User: One face of the Oceanivirga exodeoxyribonuclease VII small subunit poses an awkward problem for a nanobody. It is helical, and its greasy isoleucines and leucine sit among glutamates and lysines. A binder has to cover the grease and still answer the charges. These are the two chains, each numbered sequentially from its first residue.
Target sequence: MSENSFESKLEKIKEYIAILEKDEISLDEAIKIYESCQKLIKEATITLDEADSKVRKIIEKMGNIEITELED
Starting nanobody sequence: QVQLVESGGGLVQAGGSLRLSCAASGSTSDIQDMGWYRQAPGKQRELVAVIILGVYTRYADSVEGRSTISSDNAKNTVYLQLSSLKPEDTAVYYCNAFPIYYDGSGPSEDYWGQGTQVTVSS
What does the starting design do at this site?

Advisor: Everything here, structures and binding outcomes alike, is computed, not measured; it is plausible but remains prediction. In the starting model, the binder's CDR2 covers the greasy patch: I52 lies against the target's Y16 and I19, L53 against E29, K32 and I33, and Y56 against I19, I25 and E29. In CDR1, D33 pairs with the target's K12. CDR3 runs along the other side, where F98 meets K12 and L40, Y102 meets E35 and S36, and S108 hydrogen-bonds to E43. This design is the first incumbent.

User: I wonder if you could help me understand the effect of I52R/Y102G/S108N on how well the binder recognises the target.

Advisor: Recognition is predicted to suffer badly, so the starting design remains the incumbent. I52 in CDR2 packs against the target's Y16 and I19, while Y102 and S108 in CDR3 hydrogen-bond to S36 and E43. The mutant has no reliably modelled pose, so there are no new contacts to compare. One plausible inference is that arginine, long and charged, is a poor replacement for isoleucine on a greasy patch, but the three mutations are not separated.

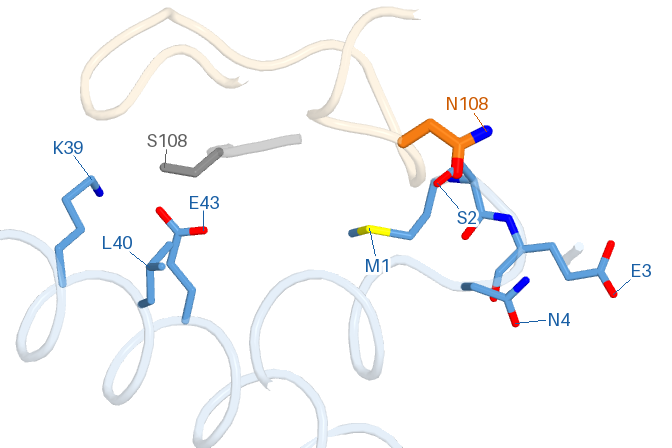
S108N laid onto the earlier design's pose, with the old side chain in gray, the new one in orange and target residues including K39, L40 and E43 in blue. These views use one predicted model apiece and draw its polar contacts as dashes; the discussion ignores those that don't recur across predictions.

User: How's binding affected by D33N/I52R/R58K, again on the starting design?

Advisor: Very negatively, by prediction, and the incumbent stays. The binder's D33, in CDR1, has a salt bridge with the target's K12 and a hydrogen bond to Y16. In CDR2, I52 packs on Y16 and I19, and R58 pairs with E15. Again the mutant has no dependable pose. Asparagine has no charge to offer K12, which may contribute, though the blame can't be divided among the three.

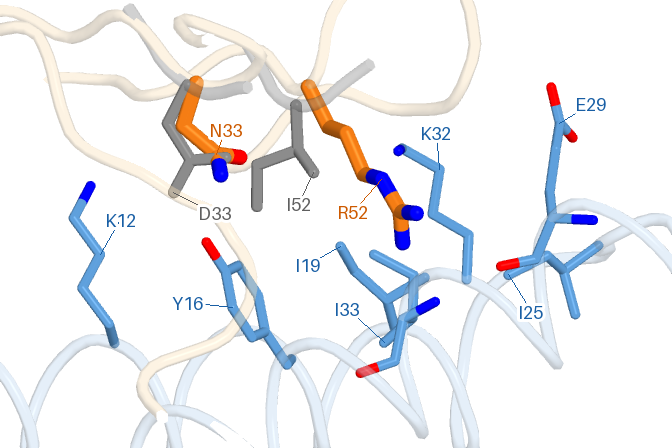
I52R and D33N laid onto the earlier design's pose, near the target's K12, Y16 and I19.

User: Which direction does the affinity for the target move with I52T/Y56S?

Advisor: Nowhere, according to the prediction; it stays about where it was, and the incumbent is kept. Both residues are in CDR2. T52 still packs on the target's I19 but loses Y16. S56 also keeps I19, but gives up I25 and E29, including the tyrosine's hydrogen bond to E29, and gains a hydrogen bond to D23. That one new bond may offset part of the loss, but the contacts don't fully explain why the mutant holds level.

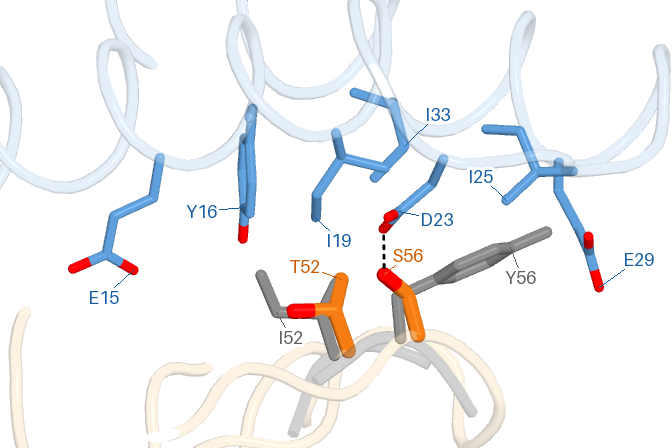
Y56S and I52T beside the target's Y16, I19, D23 and E29.

User: Tell me whether V55K/Y102F/G106S leaves the binder binding the target better or worse than the incumbent.

Advisor: Better, by prediction, so all three mutations are carried forward. In CDR2, V55 hardly meets the target's E29, whereas K55 packs on it and forms a salt bridge. In CDR3, F102 loses the tyrosine's hydrogen bonds to S36 but still packs on E35 and S36, and now on K39 as well. S106 has no steady contact with the target. The opposite charges of K55 and E29 offer the clearest likely reason, but no mutation is tested alone.

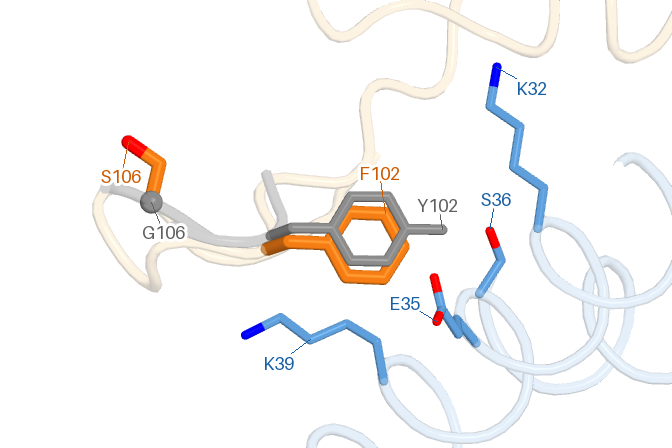
Y102F and G106S near the target's E35, S36 and K39.

User: How should the F98L/D110E variant be ranked against this new incumbent in binding the target?

Advisor: Level with it, on the predictions, so the incumbent stands. Both sites are in CDR3. L98 keeps the phenylalanine's packing on the target's K12 and L40. E110 swaps the aspartate's hydrogen bond to S8 for a salt bridge with K12, but also comes near E3, another acid. The attraction to K12 and the repulsion from E3 may roughly cancel.

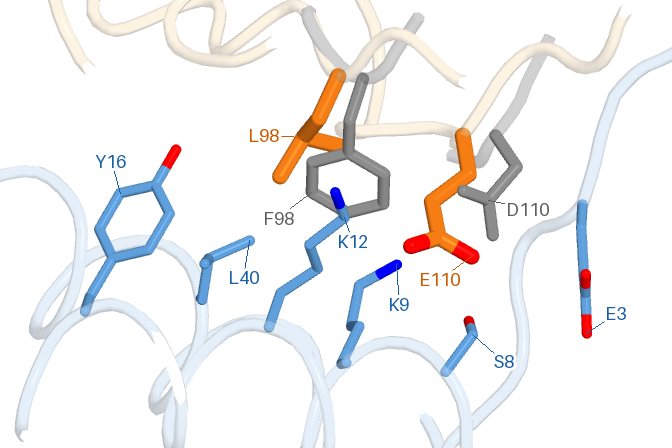
F98L and D110E near the target's E3, S8, K12 and L40.

User: I wonder if you could help me understand the effect of I52V/P99A on how well the binder recognises the target.

Advisor: Recognition is predicted to improve, and both mutations join the incumbent. V52, in CDR2, packs on the target's Y16 and I19 just as the isoleucine does. Position 99, in CDR3, has no steady contact with the target before or after. The contacts therefore don't explain the gain. They show only that the slightly smaller valine still fits the greasy patch.

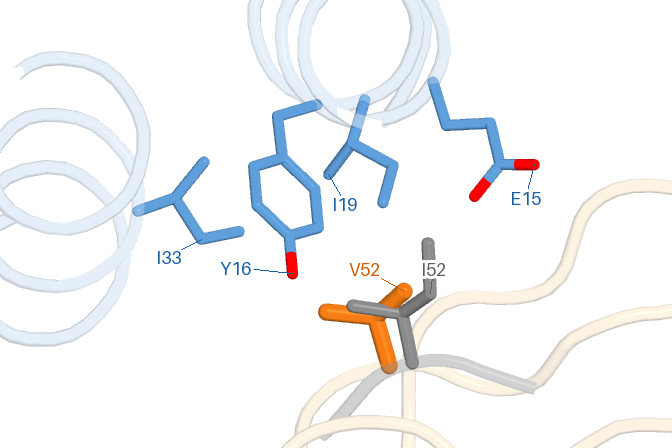
I52V beside the target's Y16, I19 and I33.

User: How's binding affected by Y56W/F98Q on that design?

Advisor: Negatively, by prediction, so the incumbent is unchanged. W56, in CDR2, still packs broadly on the target, over I19, K22, E24, I25 and E29, but loses the tyrosine's hydrogen bond to E29. In CDR3, F98 packs on K12 and L40, while Q98 scarcely meets either. A polar glutamine is probably a weak partner for L40, though the pair of mutations leaves the shares unknown.

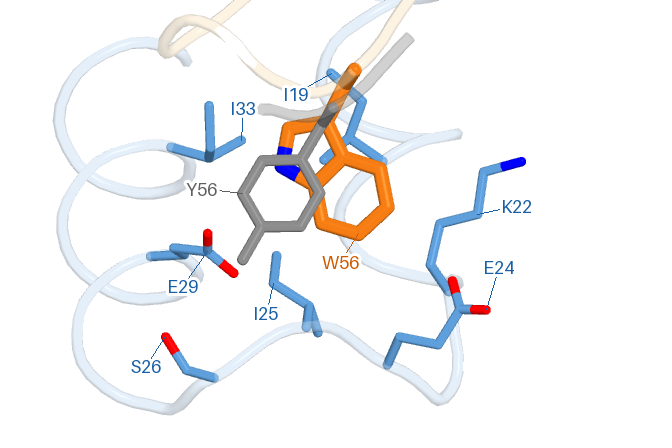
Y56W among the target's I19, K22, I25 and E29.

User: Which direction does the affinity for the target move with T57P/F98Y/I100S?

Advisor: Downward, by prediction, and the incumbent stays. P57, in CDR2, has no steady contact with the target, and neither does the threonine it replaces. In CDR3, Y98 keeps the packing on K12 and L40. I100 packs on the target's S36 and K39, but S100 keeps only a backbone hydrogen bond to K39. Serine is too small and polar to replace isoleucine's greasy surface, which may be part of the cost.

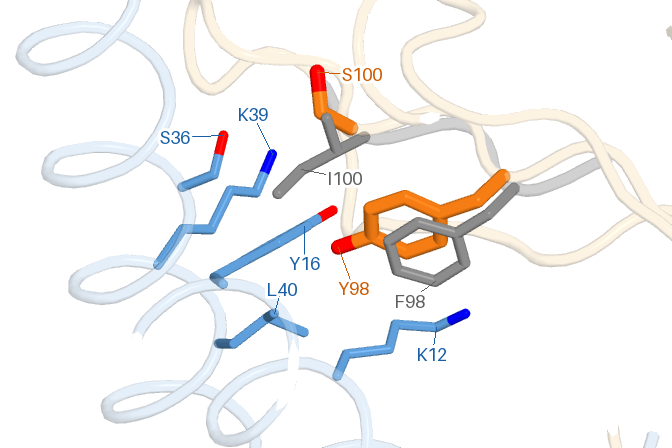
F98Y and I100S near the target's K12, S36, K39 and L40.

User: Tell me whether D33I/V52N/D110N leaves the binder binding the target better or worse than the incumbent.

Advisor: Far worse, by prediction, so nothing is carried forward. In the incumbent, the binder's D33 pairs with the target's K12 and hydrogen-bonds to Y16, V52 packs on Y16 and I19, and D110 rests against E3. The mutant's pose can't be trusted, so its new contacts are unknown. Isoleucine cannot answer K12's charge, a likely handicap, but the other two mutations may matter as much.

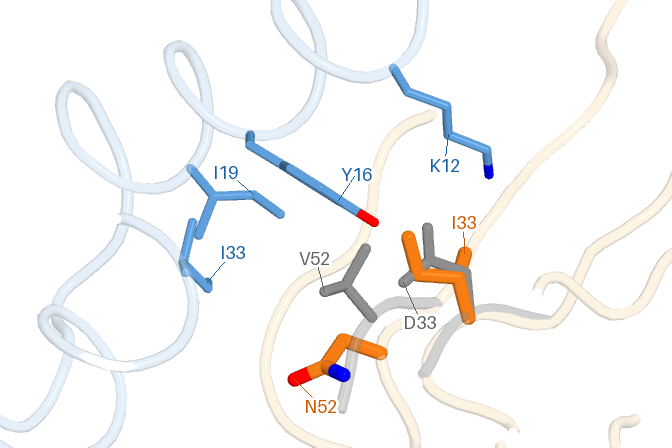
D33I and V52N laid onto the earlier design's pose, near the target's K12, Y16 and I19.

User: How should the D33E/L53Q/S108K variant be ranked against the incumbent in binding the target?

Advisor: Below it, on the predictions; the incumbent holds. In CDR1, E33 keeps the salt bridge with K12 and the hydrogen bond to Y16, but no longer packs on Y16. In CDR2, L53 packs on the target's E29, K32 and I33, while Q53 keeps only I33. In CDR3, K108 loses both of the serine's hydrogen bonds to E43. Swapping greasy leucine for polar glutamine probably hurts, but it is one change of three.

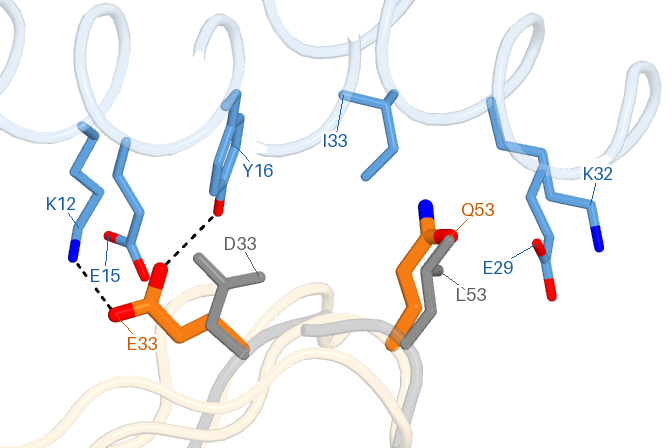
D33E and L53Q near the target's K12, Y16, E29, K32 and I33.

User: I wonder if you could help me understand the effect of Y56K/R58G/I100L on how well the binder recognises the target.

Advisor: Recognition is predicted to suffer badly, and the incumbent remains. Yet K56, in CDR2, keeps its packing on the target's I19, I25 and E29, and gains a salt bridge with E29. In CDR3, L100 keeps S36 and K39 and adds L40. The visible losses are G58's packing on A18 and a backbone hydrogen bond from S106 to K39. Those seem too modest to explain so large a drop, so the cause stays open.

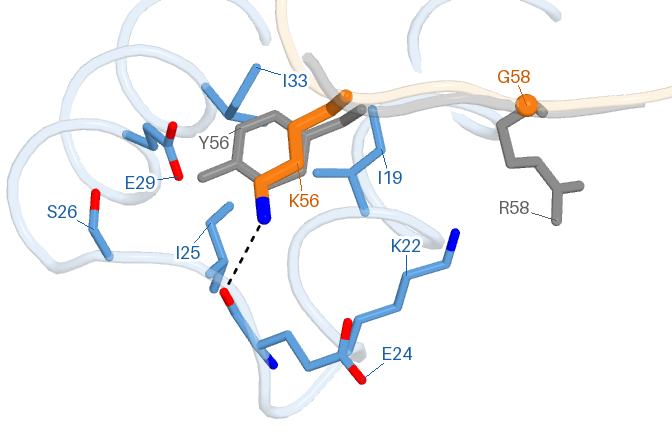
Y56K and R58G near the target's I19, K22, I25 and E29.

User: How's binding affected by K55N/F98W/F102Q?

Advisor: Negatively, by prediction, so the incumbent stays. In CDR2, N55 loses the lysine's salt bridge with the target's E29. In CDR3, W98 packs on S8, K9 and K12 but leaves L40, and Q102 only grazes E35 and S36, where the phenylalanine packs. Neutral asparagine cannot replace K55's charge, a plausible part of the loss, with the two CDR3 mutations also in play.

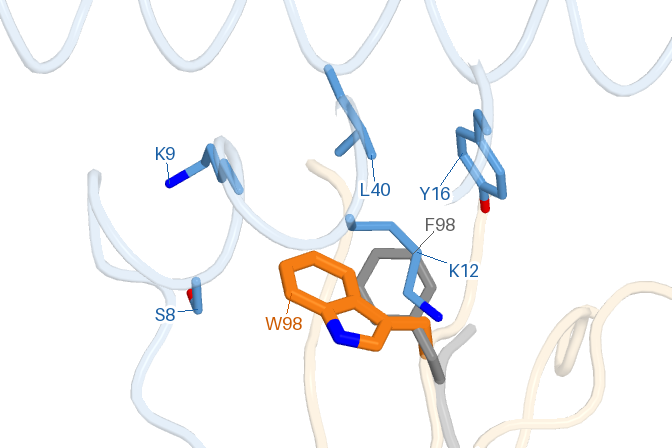
F98W near the target's S8, K9, K12 and L40.

User: Which direction does the affinity for the target move with V50K/I100F/S108N?

Advisor: Downward, by prediction; the incumbent is kept. K50, in CDR2, forms a salt bridge with the target's E15 but also sits near K12. In CDR3, F100 packs on Y16, S36 and L40 but gives up K39, and N108 hydrogen-bonds to K39 and E43 while losing the serine's backbone hydrogen bond to E43. Repulsion between K50 and K12 may undercut the new salt bridge, but the other mutations could also contribute.

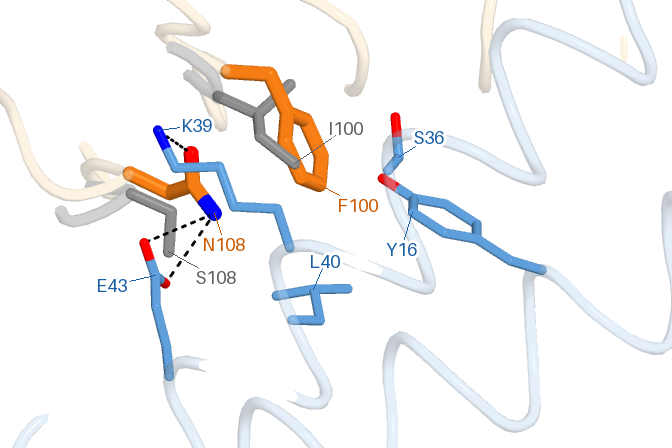
I100F and S108N near the target's Y16, K39, L40 and E43.

User: Tell me whether Y56A/Y101R/D110M leaves the binder binding the target better or worse than the incumbent.

Advisor: Worse, by prediction, and the incumbent stands. A56, in CDR2, scarcely meets the target's I19 and I25 and has no hydrogen bond to E29. In CDR3, R101 loses the tyrosine's backbone hydrogen bond to K39, while M110 packs on S8 and makes a backbone hydrogen bond with E3. Alanine is probably too small to fill the tyrosine's place, though the three mutations act together.

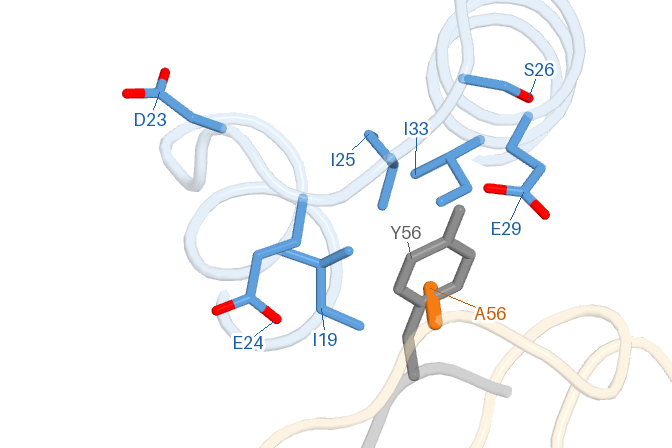
Y56A near the target's I19, I25, E29 and I33.

User: How should the N96D/F98K/S106L variant be ranked against the incumbent in binding the target?

Advisor: Below it, on the predictions, so no mutation is kept. All three are in CDR3. N96 only brushes the target's K12, and D96 has no steady contact. K98 still packs on K12 but loses L40, while L106 keeps the serine's backbone hydrogen bond to K39. Putting lysine against lysine at K12 is likely unfavourable, though the trio doesn't prove it.

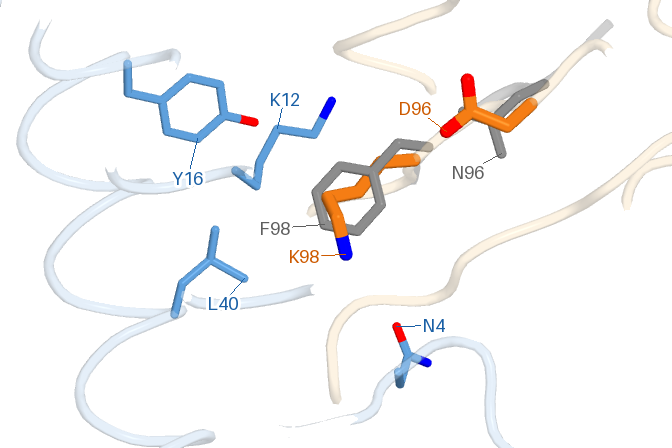
F98K and N96D near the target's N4, K12 and L40.

User: I wonder if you could help me understand the effect of V50L/K55G/F98Y on how well the binder recognises the target.

Advisor: Recognition is predicted to suffer, and the incumbent is retained. In CDR2, L50 makes only light contact with the target, much as the valine does, while G55 loses the salt bridge with E29. In CDR3, Y98 keeps its packing on K12 and L40. CDR1's Q32 also loses hydrogen bonds to Y16 and S36. Glycine has no side chain to offer E29, which may explain part of the decline.

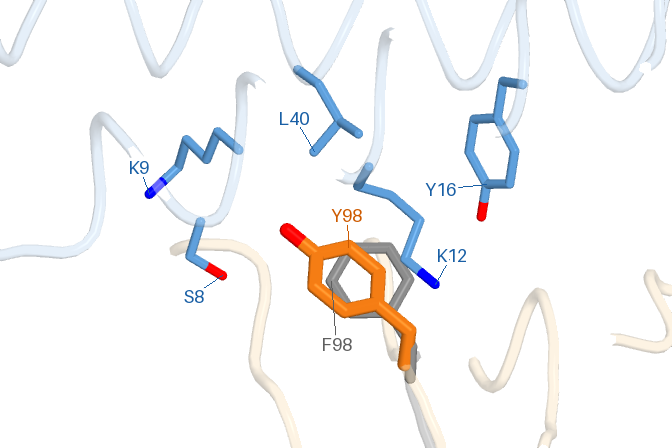
F98Y near the target's K9, K12 and L40.

User: How's binding affected by Y56D/N96Q?

Advisor: Negatively, by prediction, so the incumbent stays. D56, in CDR2, packs on the target's I19 and I33, but it loses I25 and the tyrosine's hydrogen bond to E29. Q96, in CDR3, gains a hydrogen bond to K12. An aspartate close to E29 sets two negative charges near each other, which probably costs more than the new bond returns.

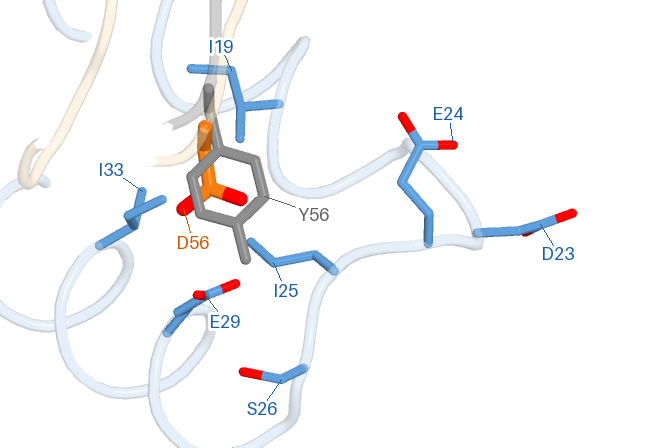
Y56D near the target's I19, I25, E29 and I33.

User: Which direction does the affinity for the target move with R58N/F98L/D110E?

Advisor: Upward, by prediction, and all three mutations are carried forward. In CDR2, R58 packs on the target's A18, while N58 hydrogen-bonds to E15. In CDR3, L98 keeps K12 and L40, and E110 hydrogen-bonds to S8. F98L/D110E without R58N is level in an earlier background, which hints that N58's polar contact helps. That background lacks I52V/P99A, though, so the comparison isn't clean.

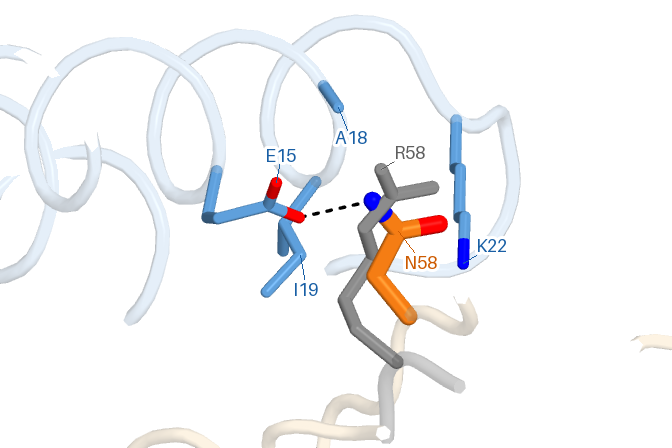
R58N near the target's E15, A18 and I19.

User: Tell me whether P107R/S108T leaves the binder binding the target better or worse than this incumbent.

Advisor: Worse, by prediction, so the incumbent is unchanged. Both residues are in CDR3. R107 merely grazes the target's E43, as the proline does. T108 keeps both of the serine's hydrogen bonds to E43 and adds packing on L40 and E43. Elsewhere, I100 loses its packing on Y16. The direct contacts look no poorer, so they don't account for the decline.

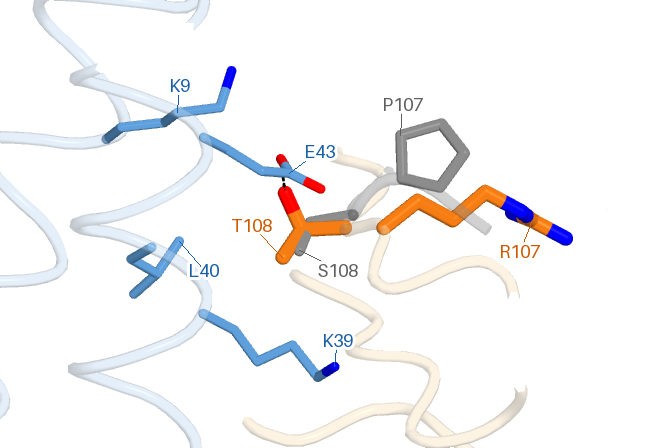
S108T and P107R near the target's K39, L40 and E43.

User: Which design is best overall, and what does this target want from a binder?

Advisor: The best is the incumbent that carries I52V, V55K, R58N, F98L, P99A, Y102F, G106S and D110E. It is predicted to bind far better than the starting design, with moderate confidence in its modelled interface.
Final nanobody sequence: QVQLVESGGGLVQAGGSLRLSCAASGSTSDIQDMGWYRQAPGKQRELVAVIVLGKYTNYADSVEGRSTISSDNAKNTVYLQLSSLKPEDTAVYYCNALAIYFDGSSPSEEYWGQGTQVTVSS

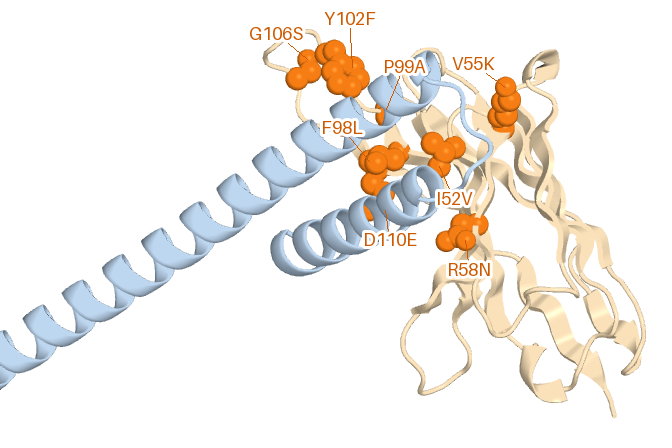
The whole final complex, with the target in pale blue, the binder in pale orange, and the side chains that differ from the start as orange spheres.

The predictions favor a greasy CDR2 centre. At position 52, a compact aliphatic such as valine suits the target's Y16 and I19; the mutants with arginine or asparagine there fare far worse, always alongside other mutations. Leucine at 53 covers I33, and its one polar replacement comes in a losing mutant.

Around that centre, charges should be matched. K55 faces the target's E29, and both mutants that remove it rank lower. D33 faces K12, and every mutant that changes it does worse, even with glutamate. N58 appears to suit E15. Y56 both packs and hydrogen-bonds to E29; serine is tolerated in the starting background, but tryptophan, lysine, alanine and aspartate all appear in losing mutants.

In CDR3, leucine at 98 serves K12 and L40, while glutamine, lysine, tyrosine and tryptophan come with losses. Isoleucine at 100 and phenylalanine at 102 supply packing, S108 hydrogen-bonds to E43, and E110 reaches S8. Avoid polar swaps at the greasy positions, and avoid placing like charges together. Since nearly every mutant combines mutations, these are preferences to test one at a time, not settled rules.